# Editing a nanobody against an ABM domain-containing protein

The target is an ABM domain-containing protein from Agaricales.

Target sequence: MGGFEDVPAQTKSGRVITVATLKINPGKEAYFEELITTTKNHALSDKEPGTFTYRTTRVLDKNGKPTGEYIIFEEYAGKAGFQEHAAQPPLQAIMAEKDVIASINLEFADEF

Starting nanobody, numbered sequentially along the chain: QVQLVESGGGLVQAEGSLRLSCLVSGDVPFSFNVGWYRQAPGKQREFVARILLFDFINYADSVRGRFTISKDNSKKTLYLQMGSLQPEDTAVYYCRLAGRNDYWGQGTQVTVSS

Co-folded model of the target and the binder:
Amino acid sequence: MGGFEDVPAQTKSGRVITVATLKINPGKEAYFEELITTTKNHALSDKEPGTFTYRTTRVLDKNGKPTGEYIIFEEYAGKAGFQEHAAQPPLQAIMAEKDVIASINLEFADEF
Amino acid sequence: QVQLVESGGGLVQAEGSLRLSCLVSGDVPFSFNVGWYRQAPGKQREFVARILLFDFINYADSVRGRFTISKDNSKKTLYLQMGSLQPEDTAVYYCRLAGRNDYWGQGTQVTVSS
């Protein structure tokens, strides 16, 4: 599995913090929420000791209504923890879906 | 300035092959969602293939097994190798970079003659 070239090799905190922003195809939101909830539960279990934070959120409009966009807040034991998470079956199942995710952006941060 | 420039289109006979390239320039992440779309005359633009984060690849059913998407991160170039081409593949092919912002190229014409 490749595609980790943009993941920081080192951070001052020793952790890789990610903010994933996803836009989901209209009509696929409930299915995505099922898939990402499975991923979250797995990520926060003893099976992924290198995952410290995995928070799934719906983006809201000015009236507090979900927009169909999602932000996932994640924190890992370095690049290795991120890579271990990326290899897990629940995440791979989401990434194999061709009709669910419209777009993804990933940003990395370091806590101070 | 972000710019996407497609090349490699042209006229080819049915069952032939063609390789498209898309050069991405500008200060933009290249690795999260890059792909190819196409638009035939009188039709809506449709998805062809994409590379997502972790190098996951998706193909439209109509091209799976015939087309291969790839990229070169050092050159910030996206490729589409198209084989076993049919007249139905005739379209303008567009490169797309879909991340925080959505960027499209101007397109390259592919024409498959019978």
């Amino acid at each position: 599995m490749g595609g980790f070239e943009d993941v920081p090799a080192q951070t001052k905190s020793g952790r890789v913090i990610t903010v994933a922003t996803l836009k989901i195809n209209p009509g696929k939101e409930a299915y995505f929420e099922e898939l990402i909830t499975t991923t979250k539960n797995h990520a926060l279990s003893d099976k992924e000791p290198g995952t410290f934070t995995y928070r799934t959120t719906r983006v809201l409009d000015k009236n507090g209504k979900p927009t169909g966009e999602y932000i996932i807040f994640e924190e890992y034991a370095g690049k290795a923890g991120f890579q271990e998470h990326a290899a897990q079956p629940p995440l791979q199942a989401i990434m194999a879906e061709k009709d669910v995710i419209a777009s993804i952006n990933l940003e990395f941060a370091d806590e101070f | 300035q972000v710019q996407l420039v497609e090349s490699g289109g042209g006229l080819v006979q049915a069952e032939g092959s063609l390789r498209l390239s898309c050069l991405v320039s500008g200060d933009v992440p290249f690795s999260f969602n890059v792909g190819w779309y196409r638009q035939a005359p009188g039709k809506q633009r449709e998805f062809v293939a994409r590379i997502l984060l972790f190098d996951f690849i998706n193909y439209a059913d109509s091209v799976r097994g015939r087309f291969t998407i790839s990229k070169d991160n050092s050159k910030k170039t996206l490729y589409l190798q198209m084989g076993s081409l049919q007249p139905e593949d005739t379209a303008v092919y567009y490169c797309r970079l879909a991340g925080r912002n959505d960027y499209w190229g101007q397109g390259t014409q592919v024409t498959v003659s019978s």

Every structure and binding outcome described here is computed rather than measured.

## Phe54 to Tyr

The binder's Phe54, in CDR2, rests against the target's Met1, Phe4, Phe82, Ala86 and Leu91. Does a design with Tyr here improve predicted binding?

No, the prediction is a regression, with no dependable model of the complex. In this mostly nonpolar setting, the added hydroxyl may be hard to accommodate. The starting design remains the parent sequence, the one on which edits are made.

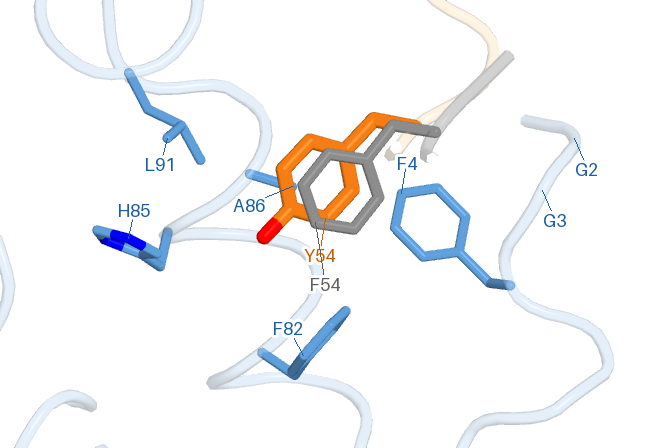
Phe54 to Tyr, with the old side chain in gray, the new one in orange, and target residues including Phe4, Phe82, Ala86 and Leu91 in blue. These views use one predicted model apiece and draw its polar contacts as dashes; the text follows the consensus of the predictions, so the two can differ.

## Arg100 to Lys

Arg100, in CDR3, forms a salt bridge with the target's Glu107. Does editing it to Lys leave binding unchanged?

No, predicted binding drops sharply, and the binder's placement becomes uncertain. Lys keeps the positive charge, so arginine's reach or its broad guanidinium group probably matters. Arg100 stays.

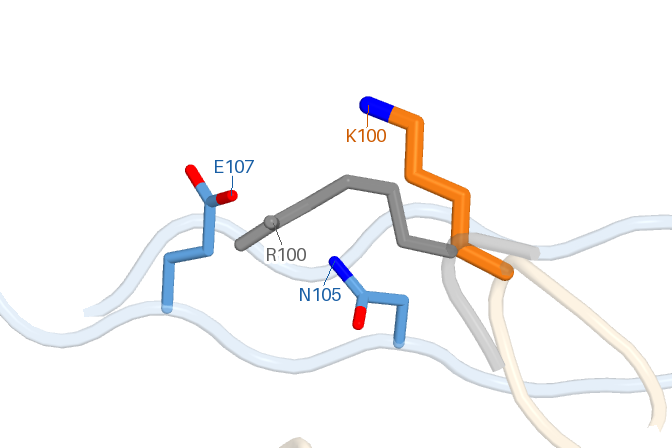
Arg100 to Lys, beside the target's Asn105 and Glu107.

## Asn33 to Ala

Asn33, in CDR1, only grazes the target's Ala102, Ser103 and Ile104. Does trimming it to Ala do anything to binding at all?

Yes, it greatly weakens predicted binding, and no reliable bound arrangement emerges. Such light contacts do not explain so large a loss. The edit is dropped.

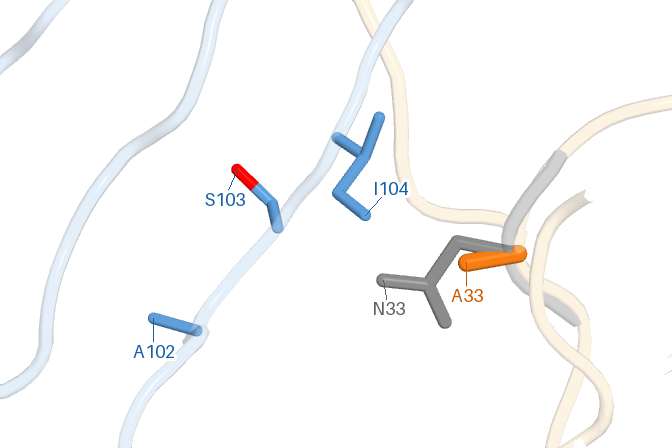
Asn33 to Ala, overlaid on the parent's pose near the target's Ala102, Ser103 and Ile104.

## Arg50 to His

Arg50, in CDR2, hydrogen-bonds to the backbone of the target's Ile101. Suppose His stood here instead. Would the nanobody become a poorer binder?

Yes, a far poorer one in the prediction, which cannot place it with confidence. Histidine is shorter and usually neutral, so it probably cannot reproduce arginine's bond to the backbone. The parent sequence is unchanged.

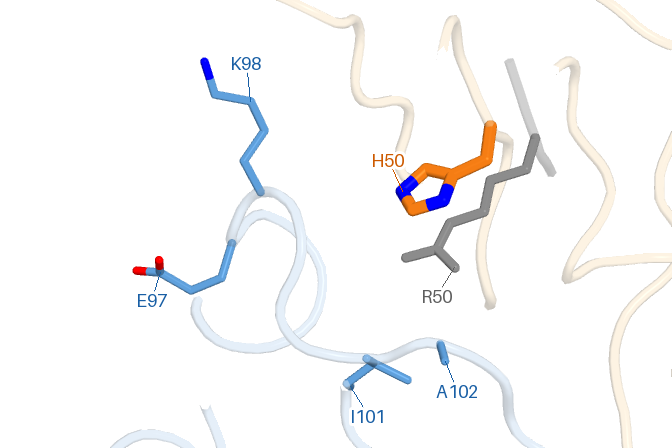
Arg50 to His, with the target's Glu97, Lys98, Ile101 and Ala102.

## Asn33 to Met

The binder's Asn33 lies lightly against the target strand from Ala102 to Ile104. What consequence does editing it to Met have?

Computed binding becomes much weaker, with no trustworthy structure to inspect. Since both a smaller and a longer nonpolar residue fare badly, asparagine's size and polar amide may both matter. Asn33 is kept.

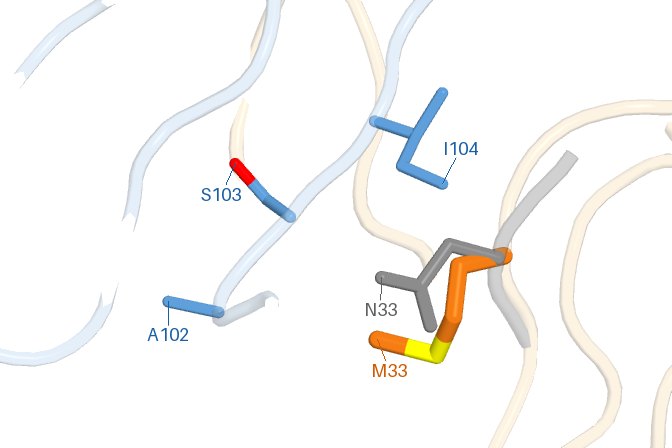
Asn33 to Met, laid onto the parent's pose beside the target's Ala102, Ser103 and Ile104.

## Phe54 to Ser and Phe56 to His

In CDR2, Phe54 meets the target's Met1, Phe4, Phe82, Ala86 and Leu91, while Phe56 lies against its Met1, Gln92 and Met95. Does editing them to Ser and His, respectively, weaken the interaction?

Yes, the modelled interaction weakens severely, and its geometry is left in doubt. Lost hydrophobic surface is a likely cause, though the effects of the two edits cannot be separated. Neither is carried forward.

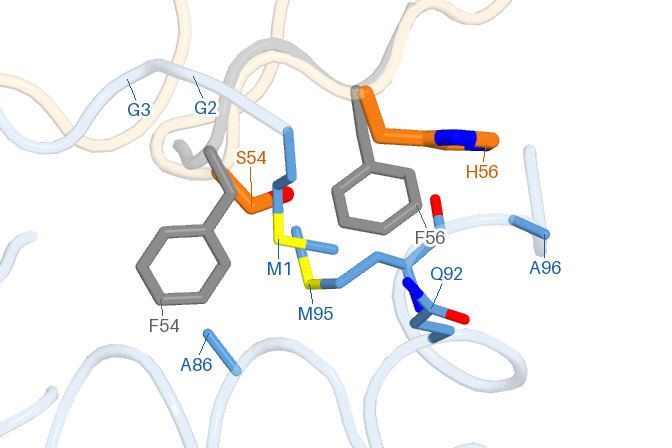
Phe54 to Ser and Phe56 to His, superimposed on the parent's pose near the target's Met1, Ala86, Gln92 and Met95.

## Asp55 to Thr and Tyr59 to Phe

Also in CDR2, Asp55 touches the target's Gly2 and hydrogen-bonds to its Gly3 backbone, while Tyr59 brushes its Lys98. Is a design with Thr55 and Phe59 an improvement?

Yes, a predicted improvement, and it becomes the parent sequence. Thr55 contacts the target's Met1, and Phe59 still only brushes Lys98. The binder's Phe54 changes partners, leaving the target's Met1, Ala86 and Leu91 for Gly3, Val7 and Leu106. This repacking may be what helps, but neither edit can be credited alone.

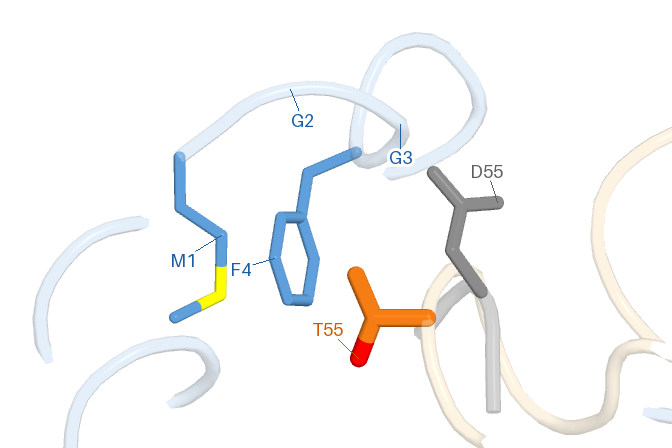
Asp55 to Thr, beside the target's Met1, Gly2, Gly3 and Phe4.

## Phe32 to Leu

Phe32, in CDR1, now sits against the target's Asn105, Leu106 and Phe108. Does editing it to Leu leave binding unchanged?

Yes, predicted binding is about the same. Leu32 keeps the contacts with Asn105 and Leu106 but loses Phe108, and the binder's Leu53 parts from the target's Leu106. An aliphatic side chain seems sufficient here. With no clear gain, the parent sequence keeps Phe32.

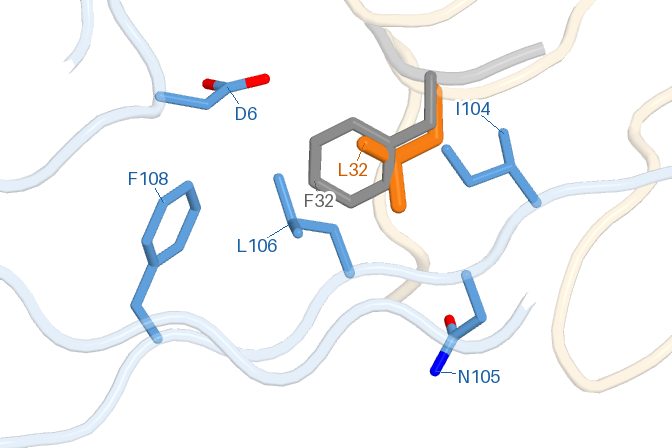
Phe32 to Leu, with the target's Asp6, Ile104, Asn105, Leu106 and Phe108.

## Arg50 to Thr and Asn58 to Glu

The binder's Arg50 bonds to the target's Ile101 backbone. Asn58, also in CDR2, hydrogen-bonds to the target's Met95 backbone and touches its Lys98. Does introducing Thr50 and Glu58 do anything to binding?

Yes, it weakens predicted binding greatly, leaving no credible docked structure. Thr is probably too short to replace arginine, and charged Glu cannot donate a hydrogen bond to a backbone carbonyl. Either edit could be responsible, and both are discarded.

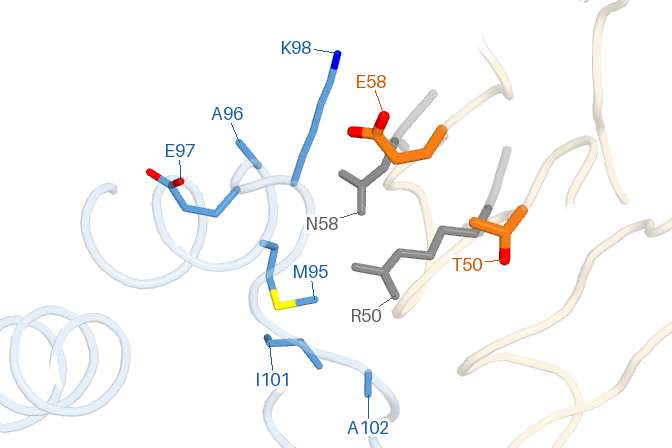
Arg50 to Thr and Asn58 to Glu, near the target's Met95, Glu97, Lys98 and Ile101.

## Leu53 to Asp

Leu53, in CDR2, nestles against the target's Met95 and Leu106. Suppose it were Asp. Would this make a poorer binder?

Yes, a much poorer one is predicted, with no settled position on the target. Burying a carboxylate against nonpolar side chains would strip away its water without supplying a partner, which may explain the loss. Leu53 stays.

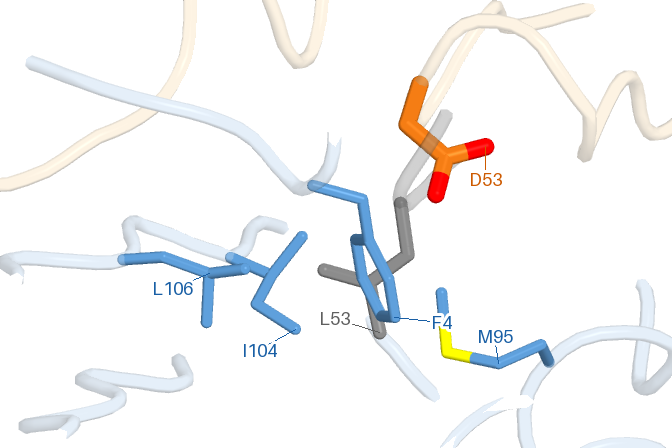
Leu53 to Asp, among the target's Phe4, Met95, Ile104 and Leu106.

## Phe54 to Gln and Thr55 to Gln

The binder's Phe54 now contacts the target's Gly3, Phe4, Val7, Phe82 and Leu106, and Thr55 touches the target's Met1. What happens to binding when both become Gln?

It becomes weaker in the model. Both glutamines touch the target's Phe4, and Gln54 hydrogen-bonds to its Asp6. Meanwhile the binder's Ser31 loses its bond to Asp6, and Phe32 loses contact with the target's Asn105. The new polar bond may not repay the lost aromatic packing, although either edit could contribute. Neither is kept.

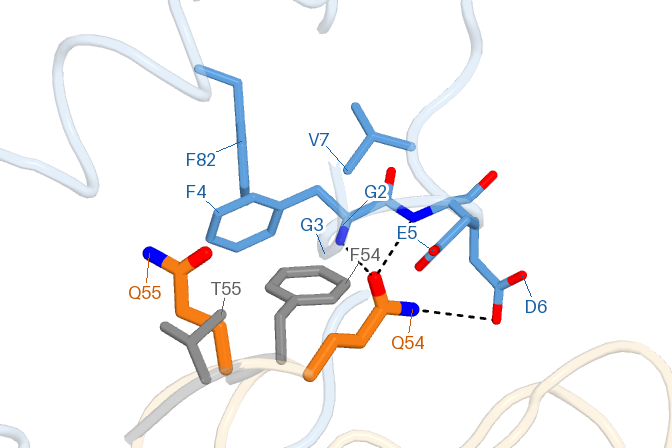
Phe54 to Gln and Thr55 to Gln, near the target's Gly3, Phe4, Asp6, Val7 and Phe82.

## Phe54 to Tyr, with Thr55 and Phe59 present

In the current parent sequence, Phe54 lies among the target's Gly3, Phe4, Val7, Phe82 and Leu106. Does editing it to Tyr weaken the interaction?

No, the predicted interaction tightens, and this design becomes the parent sequence. Tyr54 runs along the target from Gly3 through Val7, keeping Phe82 and leaving Leu106. The binder's Ser31 switches its hydrogen bond from the target's Asp6 to Glu5, which also gains a salt bridge with the binder's Lys71.

The same edit was unfavorable in the starting design. The ring now has different neighbors, and the target's polar N-terminal loop probably accommodates the hydroxyl better. An edit's effect can depend on the sequence around it.

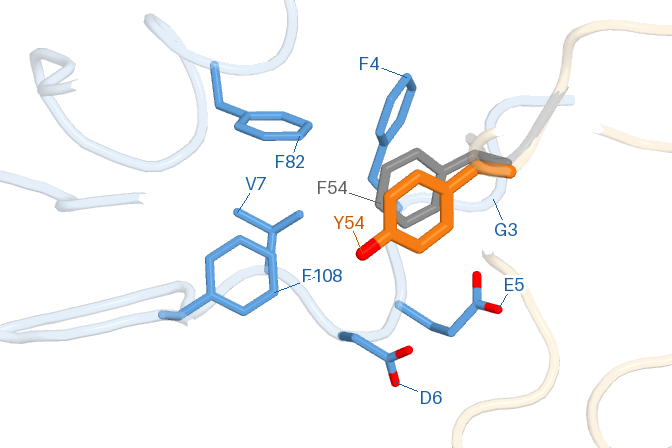
Phe54 to Tyr, with the target's Gly3 through Val7, Phe82 and Phe108.

## Tyr54 to Glu

The binder's Tyr54 touches the target's Phe82 and its loop from Gly3 to Val7. Does a design with Glu here represent an improvement?

No, a large regression is predicted. Glu54 still meets Gly3 and Phe4 and hydrogen-bonds to the Phe4 backbone, but its charge sits close to the target's Glu5. The binder's Ser31 returns to the target's Asp6, and Phe32 gains that residue while losing the target's Ile104 and Asn105. Repulsion and the missing ring probably both count. Tyr54 is retained.

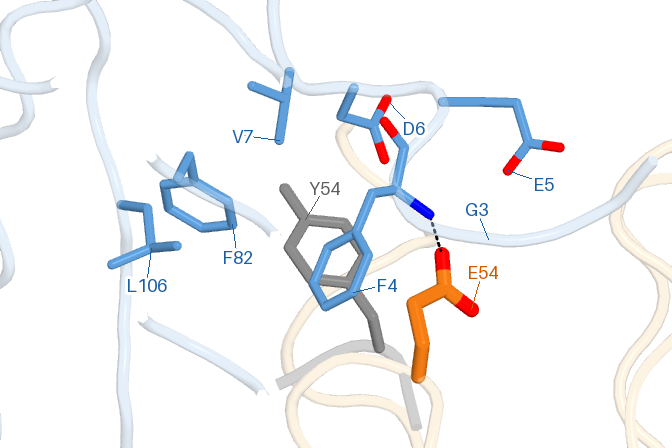
Tyr54 to Glu, near the target's Gly3 through Val7, Phe82 and Leu106.

## Arg50 to Ile

The binder's Arg50 now hydrogen-bonds to the target backbone at Glu97 and Ile101. Does editing it to Ile leave binding unchanged?

No, computed binding falls steeply, and the complex cannot be modelled reliably. The Ile side chain makes no hydrogen bonds, which supports the inference that this site needs a long donor. Arg50 remains.

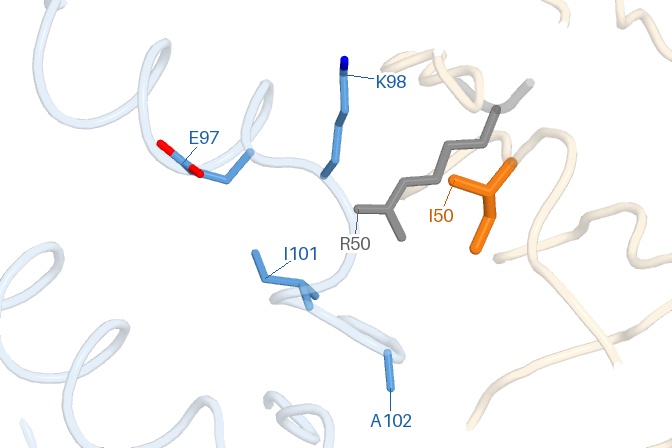
Arg50 to Ile, beside the target's Glu97, Lys98, Ile101 and Ala102.

## Gly99 to Asn

Gly99, in CDR3, makes only glancing contact with the target's Ser103, Ile104 and Asn105. Does editing it to Asn do anything at all?

Yes, it strengthens predicted binding, and the edit joins the parent sequence. Asn99 settles against the target's Asn105. It probably fills space that glycine left empty, and it may also steady the loop.

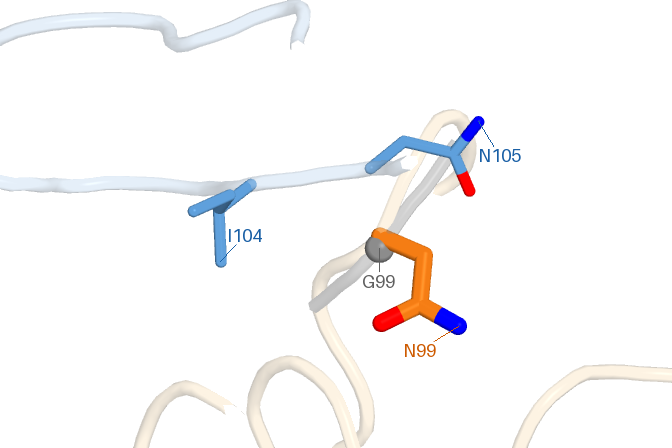
Gly99 to Asn, with the target's Ile104 and Asn105.

## Arg96 to Asp

Arg96, in CDR3, just reaches the target's Ala102. Suppose Asp replaced it. Would the nanobody become a poorer binder?

Yes, a far poorer one is expected, and no convincing complex emerges. The faint contact does not account for this, though reversing the charge might disturb the shape of CDR3. Arg96 is kept.

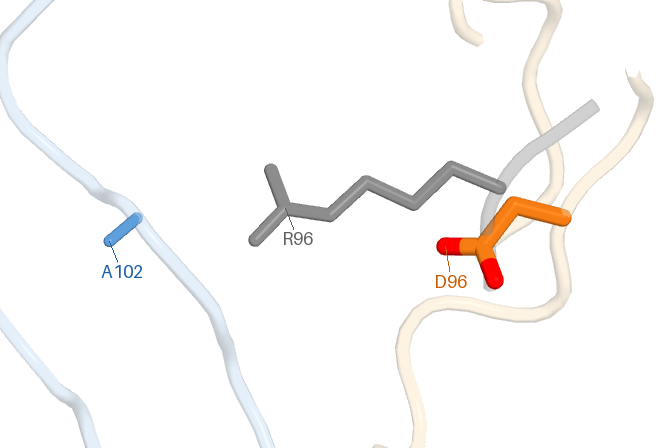
Arg96 to Asp, near the target's Ala102.

## The resulting design

The best design carries Phe54 to Tyr, Asp55 to Thr, Tyr59 to Phe and Gly99 to Asn. It is predicted to bind far better than the start, with a confidently modelled interface.

Final sequence: QVQLVESGGGLVQAEGSLRLSCLVSGDVPFSFNVGWYRQAPGKQREFVARILLYTFINFADSVRGRFTISKDNSKKTLYLQMGSLQPEDTAVYYCRLANRNDYWGQGTQVTVSS

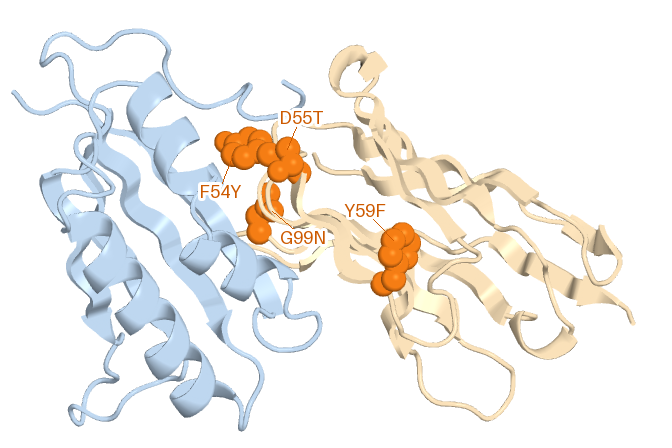
The whole final complex, with the target in pale blue, the binder in pale orange and the side chains that differ from the start as orange spheres.

## What this target wants from a binder

The predictions favor a hydrophobic CDR2, with Leu52, Leu53 and Phe56 gathered around the target's Met95. They also favor an aromatic ring at binder position 54, against the target's Phe82 and N-terminal loop. Tyr is preferred there once Thr55 and Phe59 are present. At binder position 32, either Phe or Leu can cover the target's Asn105 and Leu106.

Around this packing, the models favor hydrogen bonds to the target's backbone. The binder's Arg50 reaches Glu97 and Ile101, Asn58 reaches Met95, and Asn33 now reaches Ala102, while the backbone of Ala98 pairs with Ile104. The binder's Asn99 and Arg100 both lean on the target's Asn105, and Ser31 bonds to the target's Glu5.

The predictions argue against acidic residues at binder positions 53, 54 and 96, nonpolar replacements for Asn33, and shorter substitutes for Arg50 or Arg100. They also favor caution with lightly touching residues, since an edit that disturbs little visible contact can still cost a great deal of predicted binding.